The target is a polyketide cyclase from an Actinomycetota bacterium.

Target sequence: MEYETSVDIQAHPELVWRVLMDIVAWPKWTDSVTWLARVEDKPLAEGSEVQIKQPKLKAAVWTVSALVPARSFSWTNSGAGVTTEVDHELVPTTSGTTVTLRVRQSGALAGISGFIGGSATRRSIEEQAAGLLAHCESEPDAEADSNRV

Starting binder: QSKLEQVLERIAEDAESEEEAEDIRESAKVQKSPRAFHNFLKNVAEPVYPDEEIKEEVFRMADEALAAQ

Predicted structure:
């Protein structure tokens, strides 16, 4: 199973990145996450573990597999024969940032899991993208005018 | 039983269901330090306690429990 969604955000990539890296605040702007907790008390980096609770699901540990500041980060969760990877990609645009969220599910039991949960997974990522857009565009400090001649 | 674990049990008992309570208890087992455990308690308490006064009291209990470590 593979799915992606994109949103165009009128905010600088550095602001969007700061919002994404403040992972414990995600429940404030997306209903698809009930809570998150860092397993270690340190900044996110490759190899960091984060526990994520989604509605109707058991909490699961996700491991950061890649992190490139202000450009992208990815994390993975594996269990019960299924591996799920989620990528977050930021691309600068003339008016702000295009953010793409991409999910891939693989493994011996991925066909069963992806079939049953496919529409819920798509809805969750779409809700996260929409919440991120709304939150980033409502931040006064983030929308400070940088236009100059 | 540490003071941090006592706060955990209060939060778990106040969860909406036995399934959520057990999920909270199982999730606590992966926290690798008292500070991570303390932060975890605040994060899971947020959706359990919509009343700000009760939530602030639980946060205070977690702060005091961490300081006693």
């Amino acid at each position: 199973m593979e799915y992606e969604t994109s949103v165009d955000i009128q905010a600088h990539p550095e602001l969007v990145w700061r919002v994404l890296m403040d992972i414990v605040a995600w429940p404030k702007w997306t209903d698809s996450v009930t809570w998150l907790a860092r397993v270690e008390d340190k900044p996110l980096a490759e190899g960091s573990e984060v526990q994520i609770k989604q509605p109707k699901l058991k909490a699961a540990v996700w491991t950061v597999s890649a992190l490139v500041p202000a450009r992208s980060f990815s994390w993975t969760n594996s269990g019960a024969g299924v591996t799920t990877e989620v990528d977050h990609e930021l691309v600068p645009t003339t008016s702000g940032t295009t953010v793409t969220l991409r999910v891939r599910q693989s493994g011996a039991l991925a066909g069963i899991s992806g079939f049953i949960g496919g529409s819920a997974t798509r809805r969750s990522i779409e809700e996260q993208a929409a919440g991120l857009l709304a939150h980033c565009e409502s931040e006064p400090d983030a929308e400070a005018d940088s236009n100059r001649v | 039983q540490s003071k941090l674990e006592q706060v955990l049990e209060r939060i778990a008992e106040d969860a909406e269901s036995e399934e959520e309570a057990e999920d909270i208890r199982e999730s606590a087992k992966v926290q690798k330090s008292p500070r991570a455990f303390h932060n975890f308690l605040k994060n899971v308490a947020e959706p359990v306690y919509p009343d700000e006064e009760i939530k602030e009291e639980v946060f205070r209990m977690a702060d005091e429990a961490l300081a006693a470590q």

All structures and binding outcomes here were predicted by computation, and none was measured.

## Trial 1: N39Y

Asn39, in the binder's third helix, only grazed the target's Asp41. Replacing it with tyrosine was predicted to diminish binding sharply. The mutant could not be placed on the target with confidence, so its contacts are unknown, but a large ring may not fit beside this acidic loop.

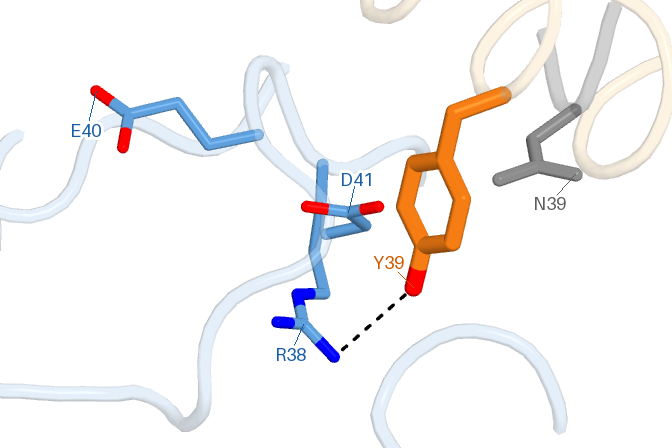
N39Y near target Arg38, Glu40 and Asp41, with the old side chain gray, the new one orange and target residues blue. Only one of the repeated predictions is pictured each time, with dashes for its possible hydrogen bonds; the text counts only contacts that most of the models share.

## Trial 2: N43L

Binder Asn43, also in helix 3, lay against the target's Val24 and hydrogen-bonded to the backbone of Leu36. With leucine there, the modelled interface deteriorated. Leu43 touched target Val24 and Ala37, but the hydrogen bond was gone and binder Phe40 lost its contact with Ala37. The branched side chain may have crowded its neighbor.

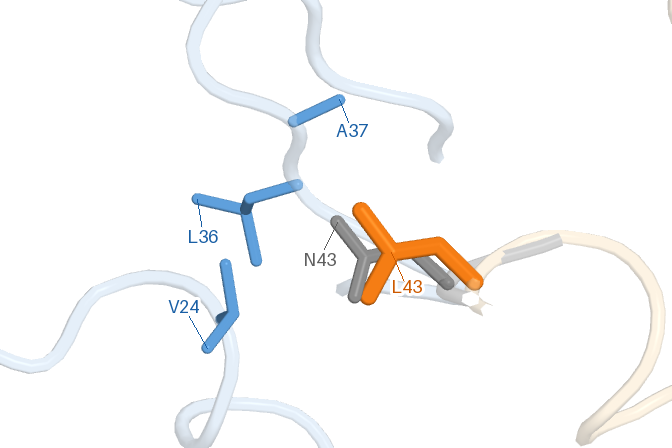
N43L with target Val24, Leu36 and Ala37.

## Trial 3: F40Y

Phe40, in binder helix 3, rested on Trp35 and Ala37 of a target strand. The tyrosine mutant was predicted to bind much worse and had no reliable docked position. Since the only addition was a hydroxyl, I suspect this site has no room for it, or no partner to make up for its burial.

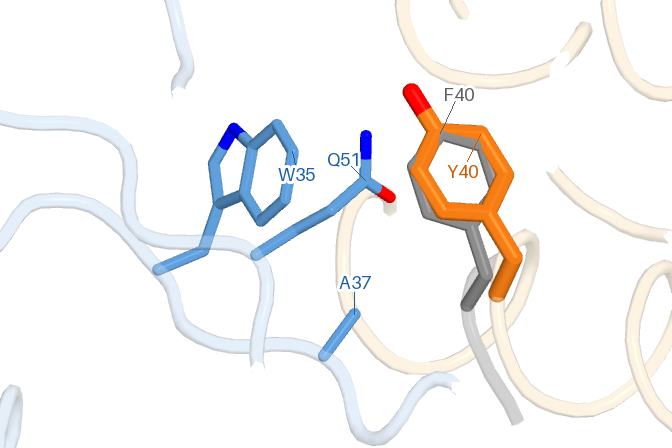
F40Y with target Trp35, Ala37 and Gln51.

## Trial 4: Q31N

Gln31, in the loop between binder helices 2 and 3, hydrogen-bonded to the target's Gln51. Shortening it to asparagine made the modelled interface deteriorate badly, and no trustworthy arrangement of the complex emerged. Asparagine keeps the amide but is one methylene shorter, so it probably could not reach its partner.

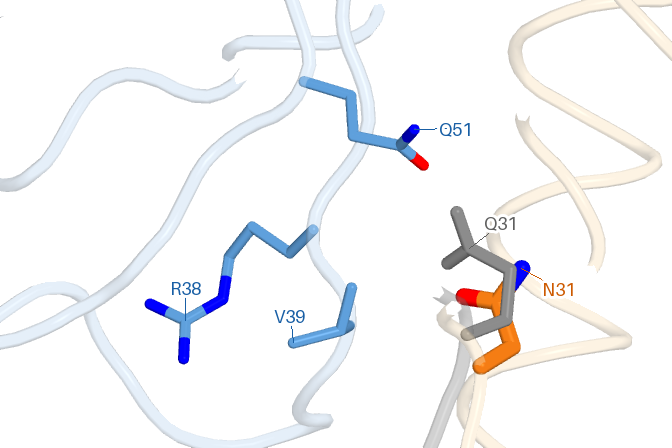
Q31N with target Arg38, Val39 and Gln51.

## Trial 5: P47Y

Pro47, further along binder helix 3, sat against the target's Thr34. Tyrosine left predicted binding about the same, and the starting design remained the reference. Tyr47 reached target Trp35 as well as Thr34, but any benefit may have been offset by the cost of accommodating its ring.

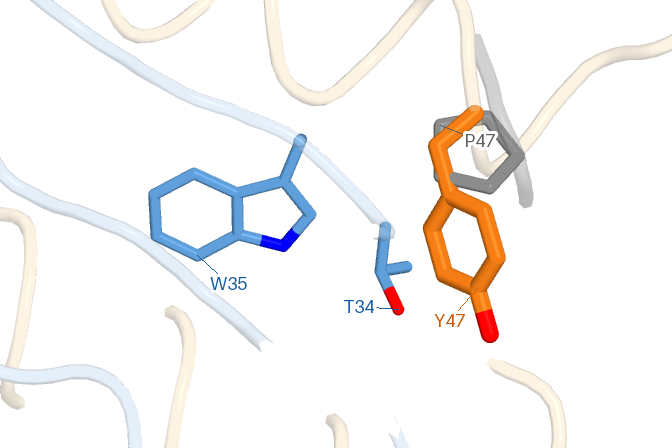
P47Y with target Thr34 and Trp35.

## Trial 6: F40L

This mutation put leucine in place of binder Phe40, the ring covering target Trp35 and Ala37. It was predicted to diminish binding greatly. Leu40 kept Trp35 but lost Ala37, and a new contact between binder Val30 and target Gln51 did not compensate. Together with the tyrosine result, this suggests a site that needs a flat, wholly nonpolar ring.

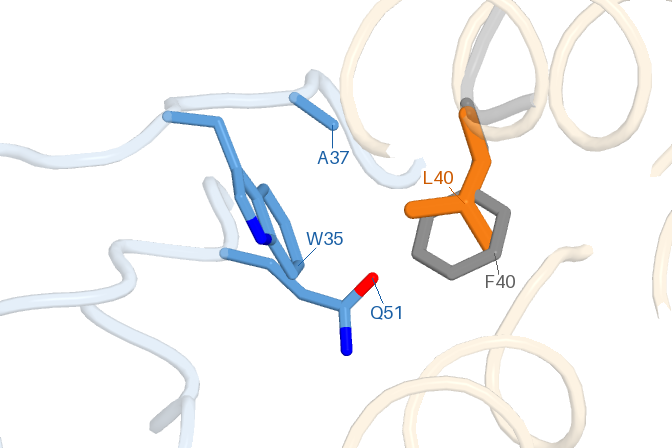
F40L with target Trp35, Ala37 and Gln51.

## Trial 7: V44T

Val44, one helical turn beyond Phe40 in the binder, also leaned on the target's Trp35. The threonine mutant was predicted to bind worse, although it kept that contact. Threonine has nearly the shape of valine, so the likely cost was putting a hydroxyl where a methyl had met the indole.

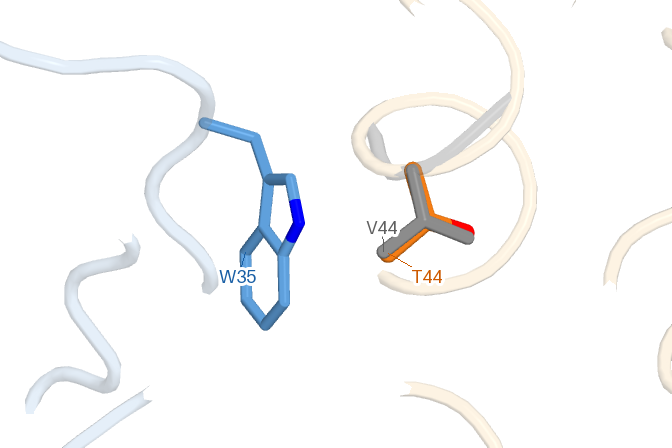
V44T with target Trp35.

## Trial 8: P47A

Binder Pro47, which contacted target Thr34, was changed to alanine. The modelled interface improved, and this design became the reference. Ala47 touched both Thr34 and Trp35 on the target. Tyrosine had done so too without a gain, so the advantage probably lay in exchanging proline for a small, helix-favoring residue that could settle close to the strand.

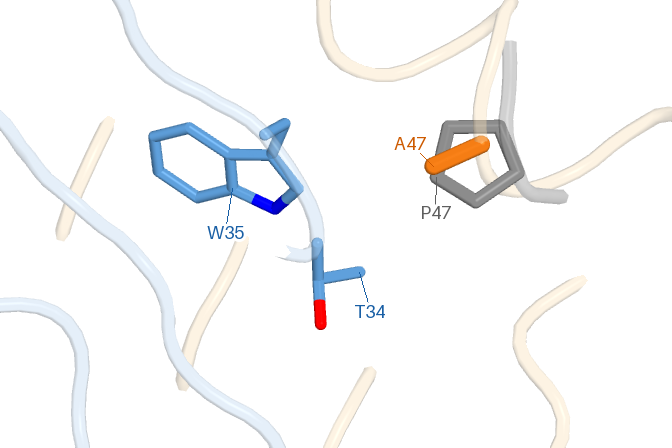
P47A with target Thr34 and Trp35.

## Trial 9: L4F

Leu4, in the binder's first helix, had no persistent contact with the target. Phenylalanine there was predicted to diminish binding. It made no lasting contact either, so the interface does not explain the result, though the larger ring might have disturbed the binder's own packing.

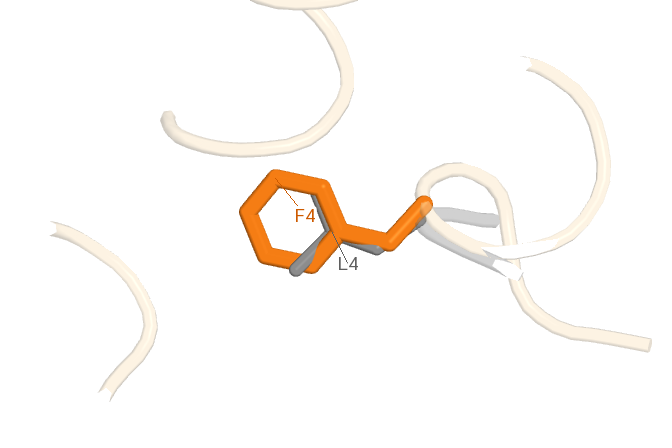
L4F, with no target residue near enough to be drawn.

## Trial 10: V30K

In the reference, Val30 at the end of binder helix 2 lay against the target's Gln51. The lysine mutant was predicted to bind far worse. Lys30 merely brushed target Val39, Gln51 and Val61, which suggests that a long, charged side chain was poorly accommodated among these uncharged residues.

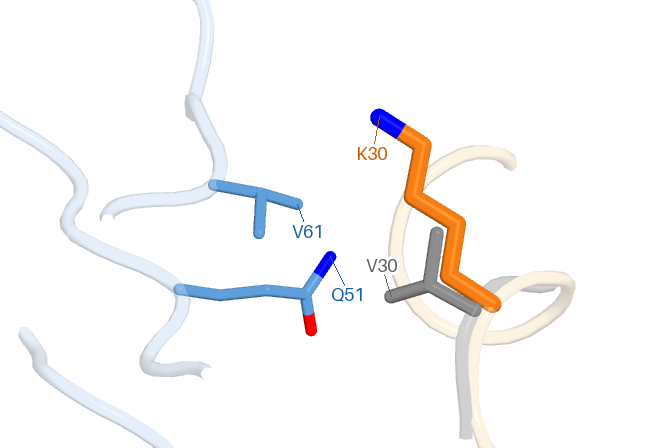
V30K with target Gln51 and Val61.

## Trial 11: N39R

Binder Asn39, at the fringe of target Asp41, was replaced by arginine. The modelled interface deteriorated severely. Yet Arg39 lay along Asp41, formed a salt bridge with it and hydrogen-bonded to the backbone of target Glu40, while binder Asp23 gained packing against target Lys53. These contacts do not account for the loss, but tyrosine also fared badly here, so size may matter more than charge.

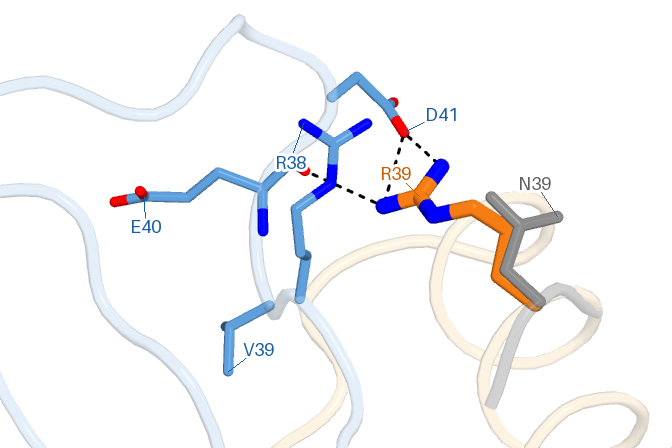
N39R with target Arg38, Val39, Glu40 and Asp41.

## Trial 12: N43A

Binder Asn43, with its contact to target Val24 and hydrogen bond to the Leu36 backbone, was cut back to alanine. This was predicted to boost binding, and the mutation joined P47A in the reference. Ala43 only skimmed target Trp35, Leu36 and Ala37. The hydrogen bond was evidently dispensable, so leucine's problem had more likely been bulk. A small residue probably lets the helix seat more comfortably.

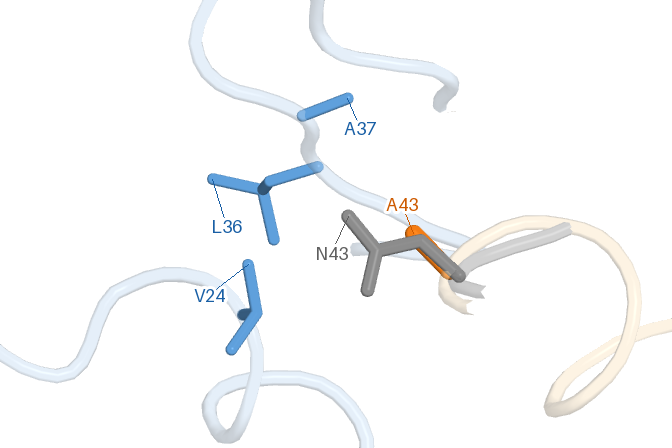
N43A with target Val24, Leu36 and Ala37.

## Trial 13: S27Y

Ser27, in binder helix 2, nestled against the target's Trp35 and hydrogen-bonded to Gln51. Tyrosine was predicted to diminish binding drastically, leaving no dependable model of the complex. Serine seems to occupy a tight spot where a ring would push the helix away from the target.

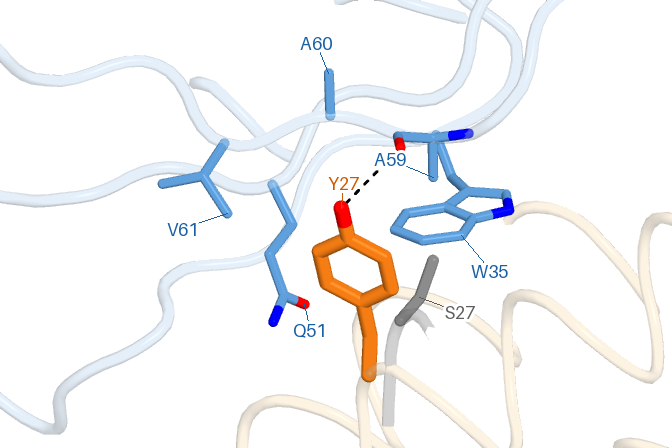
S27Y with target Trp35, Gln51, Ala59, Ala60 and Val61.

## Trial 14: Q31Y

Gln31, the binder loop residue hydrogen-bonded to target Gln51, was exchanged for tyrosine. The design was predicted to bind better and became the reference, keeping both alanines. Tyr31 preserved a hydrogen bond to Gln51 and spread over target Ala37, Val39 and Gln51. Binder Ser27 gave up a hydrogen bond to Gln51, and binder Val30 drew back from Val39 and Gln51, but the surface covered by the ring apparently outweighed those losses.

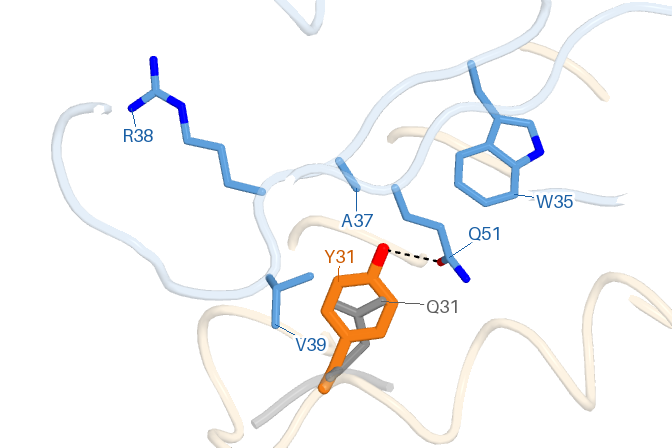
Q31Y with target Trp35, Ala37, Arg38, Val39 and Gln51.

## Trial 15: Y31S

Binder Tyr31, which covered target Ala37 and Val39 and hydrogen-bonded to Gln51, was changed to serine. The modelled interface deteriorated markedly. Ser31 made only a glancing contact with Val39, and the return of binder Val30 to Gln51 did not make up for it. As the asparagine result had suggested, a polar group seems of little use here without the length to span the gap.

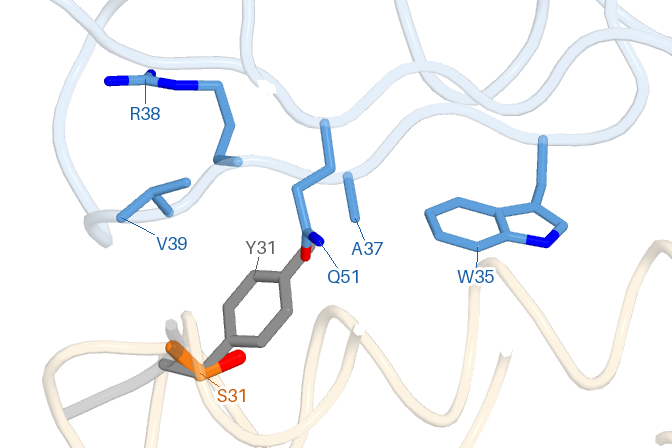
Y31S with target Trp35, Ala37, Arg38, Val39 and Gln51.

## Trial 16: A47L

Binder Ala47 lay against target Thr34 and Trp35. With leucine in its place, the design was predicted to bind worse. Leu47 kept only Thr34, and over in helix 2, binder Asp23 lost its salt bridge to target Lys53, its packing on Lys58 and its hydrogen bond to the Ala59 backbone. The larger side chain may have tilted the binder enough to loosen that distant anchor.

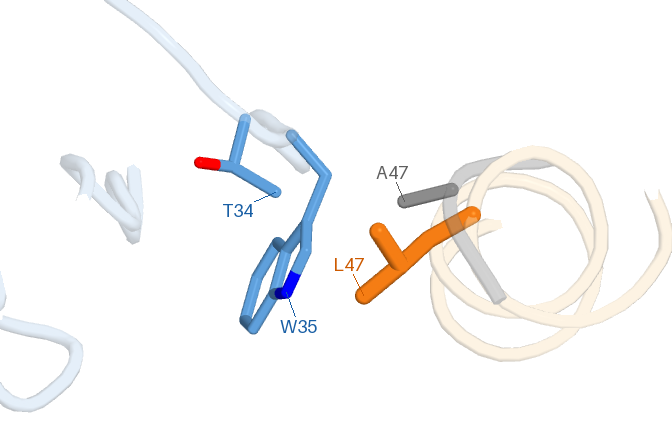
A47L with target Thr34 and Trp35.

## Trial 17: V30A

With Tyr31 beside it, binder Val30 made only marginal contact with target Val39, Gln51 and Val61. Alanine left predicted binding essentially unchanged and was not adopted. Ala30 still brushed Val39 and Gln51, while binder Ser27 lost its backbone hydrogen bond to Gln51. The position appeared to tolerate trimming, whereas the long, charged lysine had been costly in an earlier background.

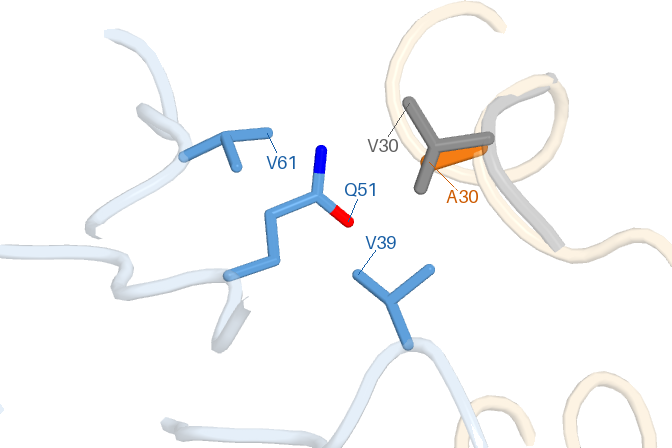
V30A with target Val39, Gln51 and Val61.

## Trial 18: A36S

Ala36, early in binder helix 3, lightly touched the target stretch from Arg38 to Asp41. Serine made no appreciable difference to the modelled interface, and the reference stood. Ser36 did hydrogen-bond to the backbone of target Val39, but that bond may only have repaid the cost of taking the hydroxyl out of water.

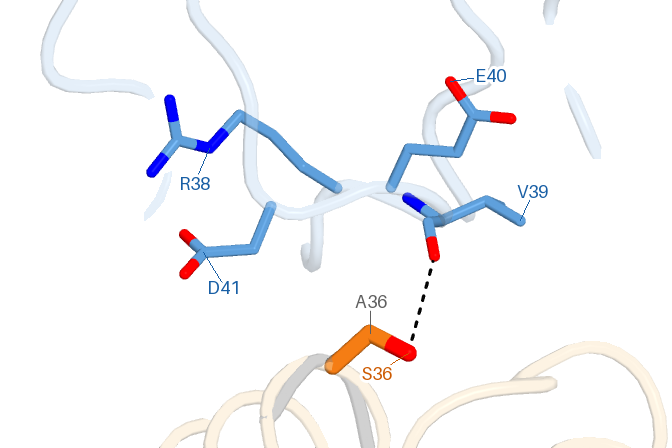
A36S with target Arg38, Val39, Glu40 and Asp41.

## Trial 19: R35K

Arg35, near the start of binder helix 3, lay against the target's Asp41. The lysine mutant was predicted to bind about as well, and arginine was retained. Lys35 made the same contact, suggesting that either long, basic side chain suits this acidic loop.

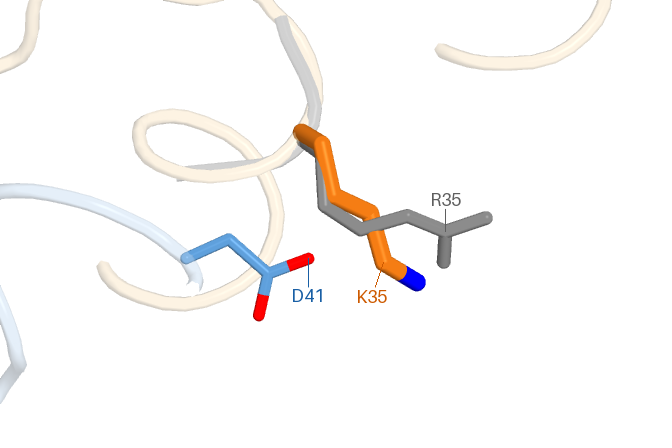
R35K with target Asp41.

## The final design

The best design was the one from trial 14, carrying Q31Y/N43A/P47A. It was predicted to bind far better than the starting binder, and its interface was modelled with confidence.

Final binder: QSKLEQVLERIAEDAESEEEAEDIRESAKVYKSPRAFHNFLKAVAEAVYPDEEIKEEVFRMADEALAAQ

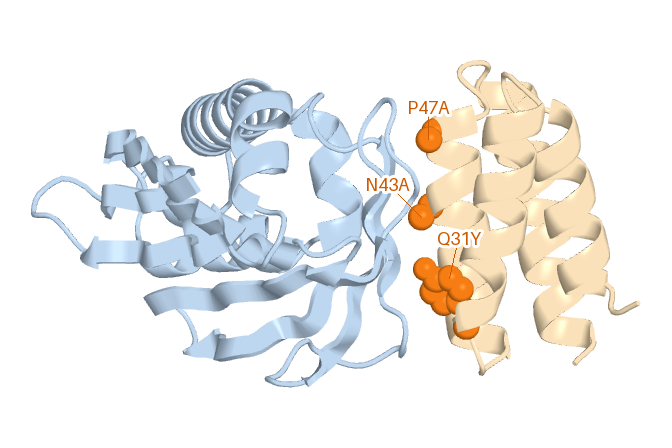
The whole final complex, with the target pale blue, the binder pale orange and the side chains that differ from the start as orange spheres.

## What this target wants

The predictions favor a binder that covers the target's Trp35 and the neighboring Ala37 and Val39 with closely fitted side chains. On the binder, that means phenylalanine at position 40, nonpolar valine at 44 and a small residue such as serine at 27, all meeting Trp35. Position 31 needs reach and did best with tyrosine, which covers Ala37 and Val39 while hydrogen-bonding to target Gln51. Alanine is favored at 43 and 47, where helix 3 appears to run close to the target.

Polar contacts flank this core in the final model. Binder Glu20 and Asp23 form salt bridges with target Lys53, and Asp23 also engages Lys58 and the Ala59 backbone, though neither binder residue was mutated. At the target's Asp41, the predictions favor keeping asparagine at binder position 39, which hydrogen-bonds to it, and accept arginine or lysine at 35. Positions 30 and 36 tolerate alanine and serine, respectively.

The models argue against large side chains at binder positions 27 and 39, lysine at 30, leucine at 40, 43 or 47, a hydroxyl at 40 or 44, short side chains at 31, and phenylalanine at 4, away from the interface. Here an extra hydrogen bond or salt bridge did not by itself improve predicted binding, and the gains seem to have come from matching each side chain to the room available.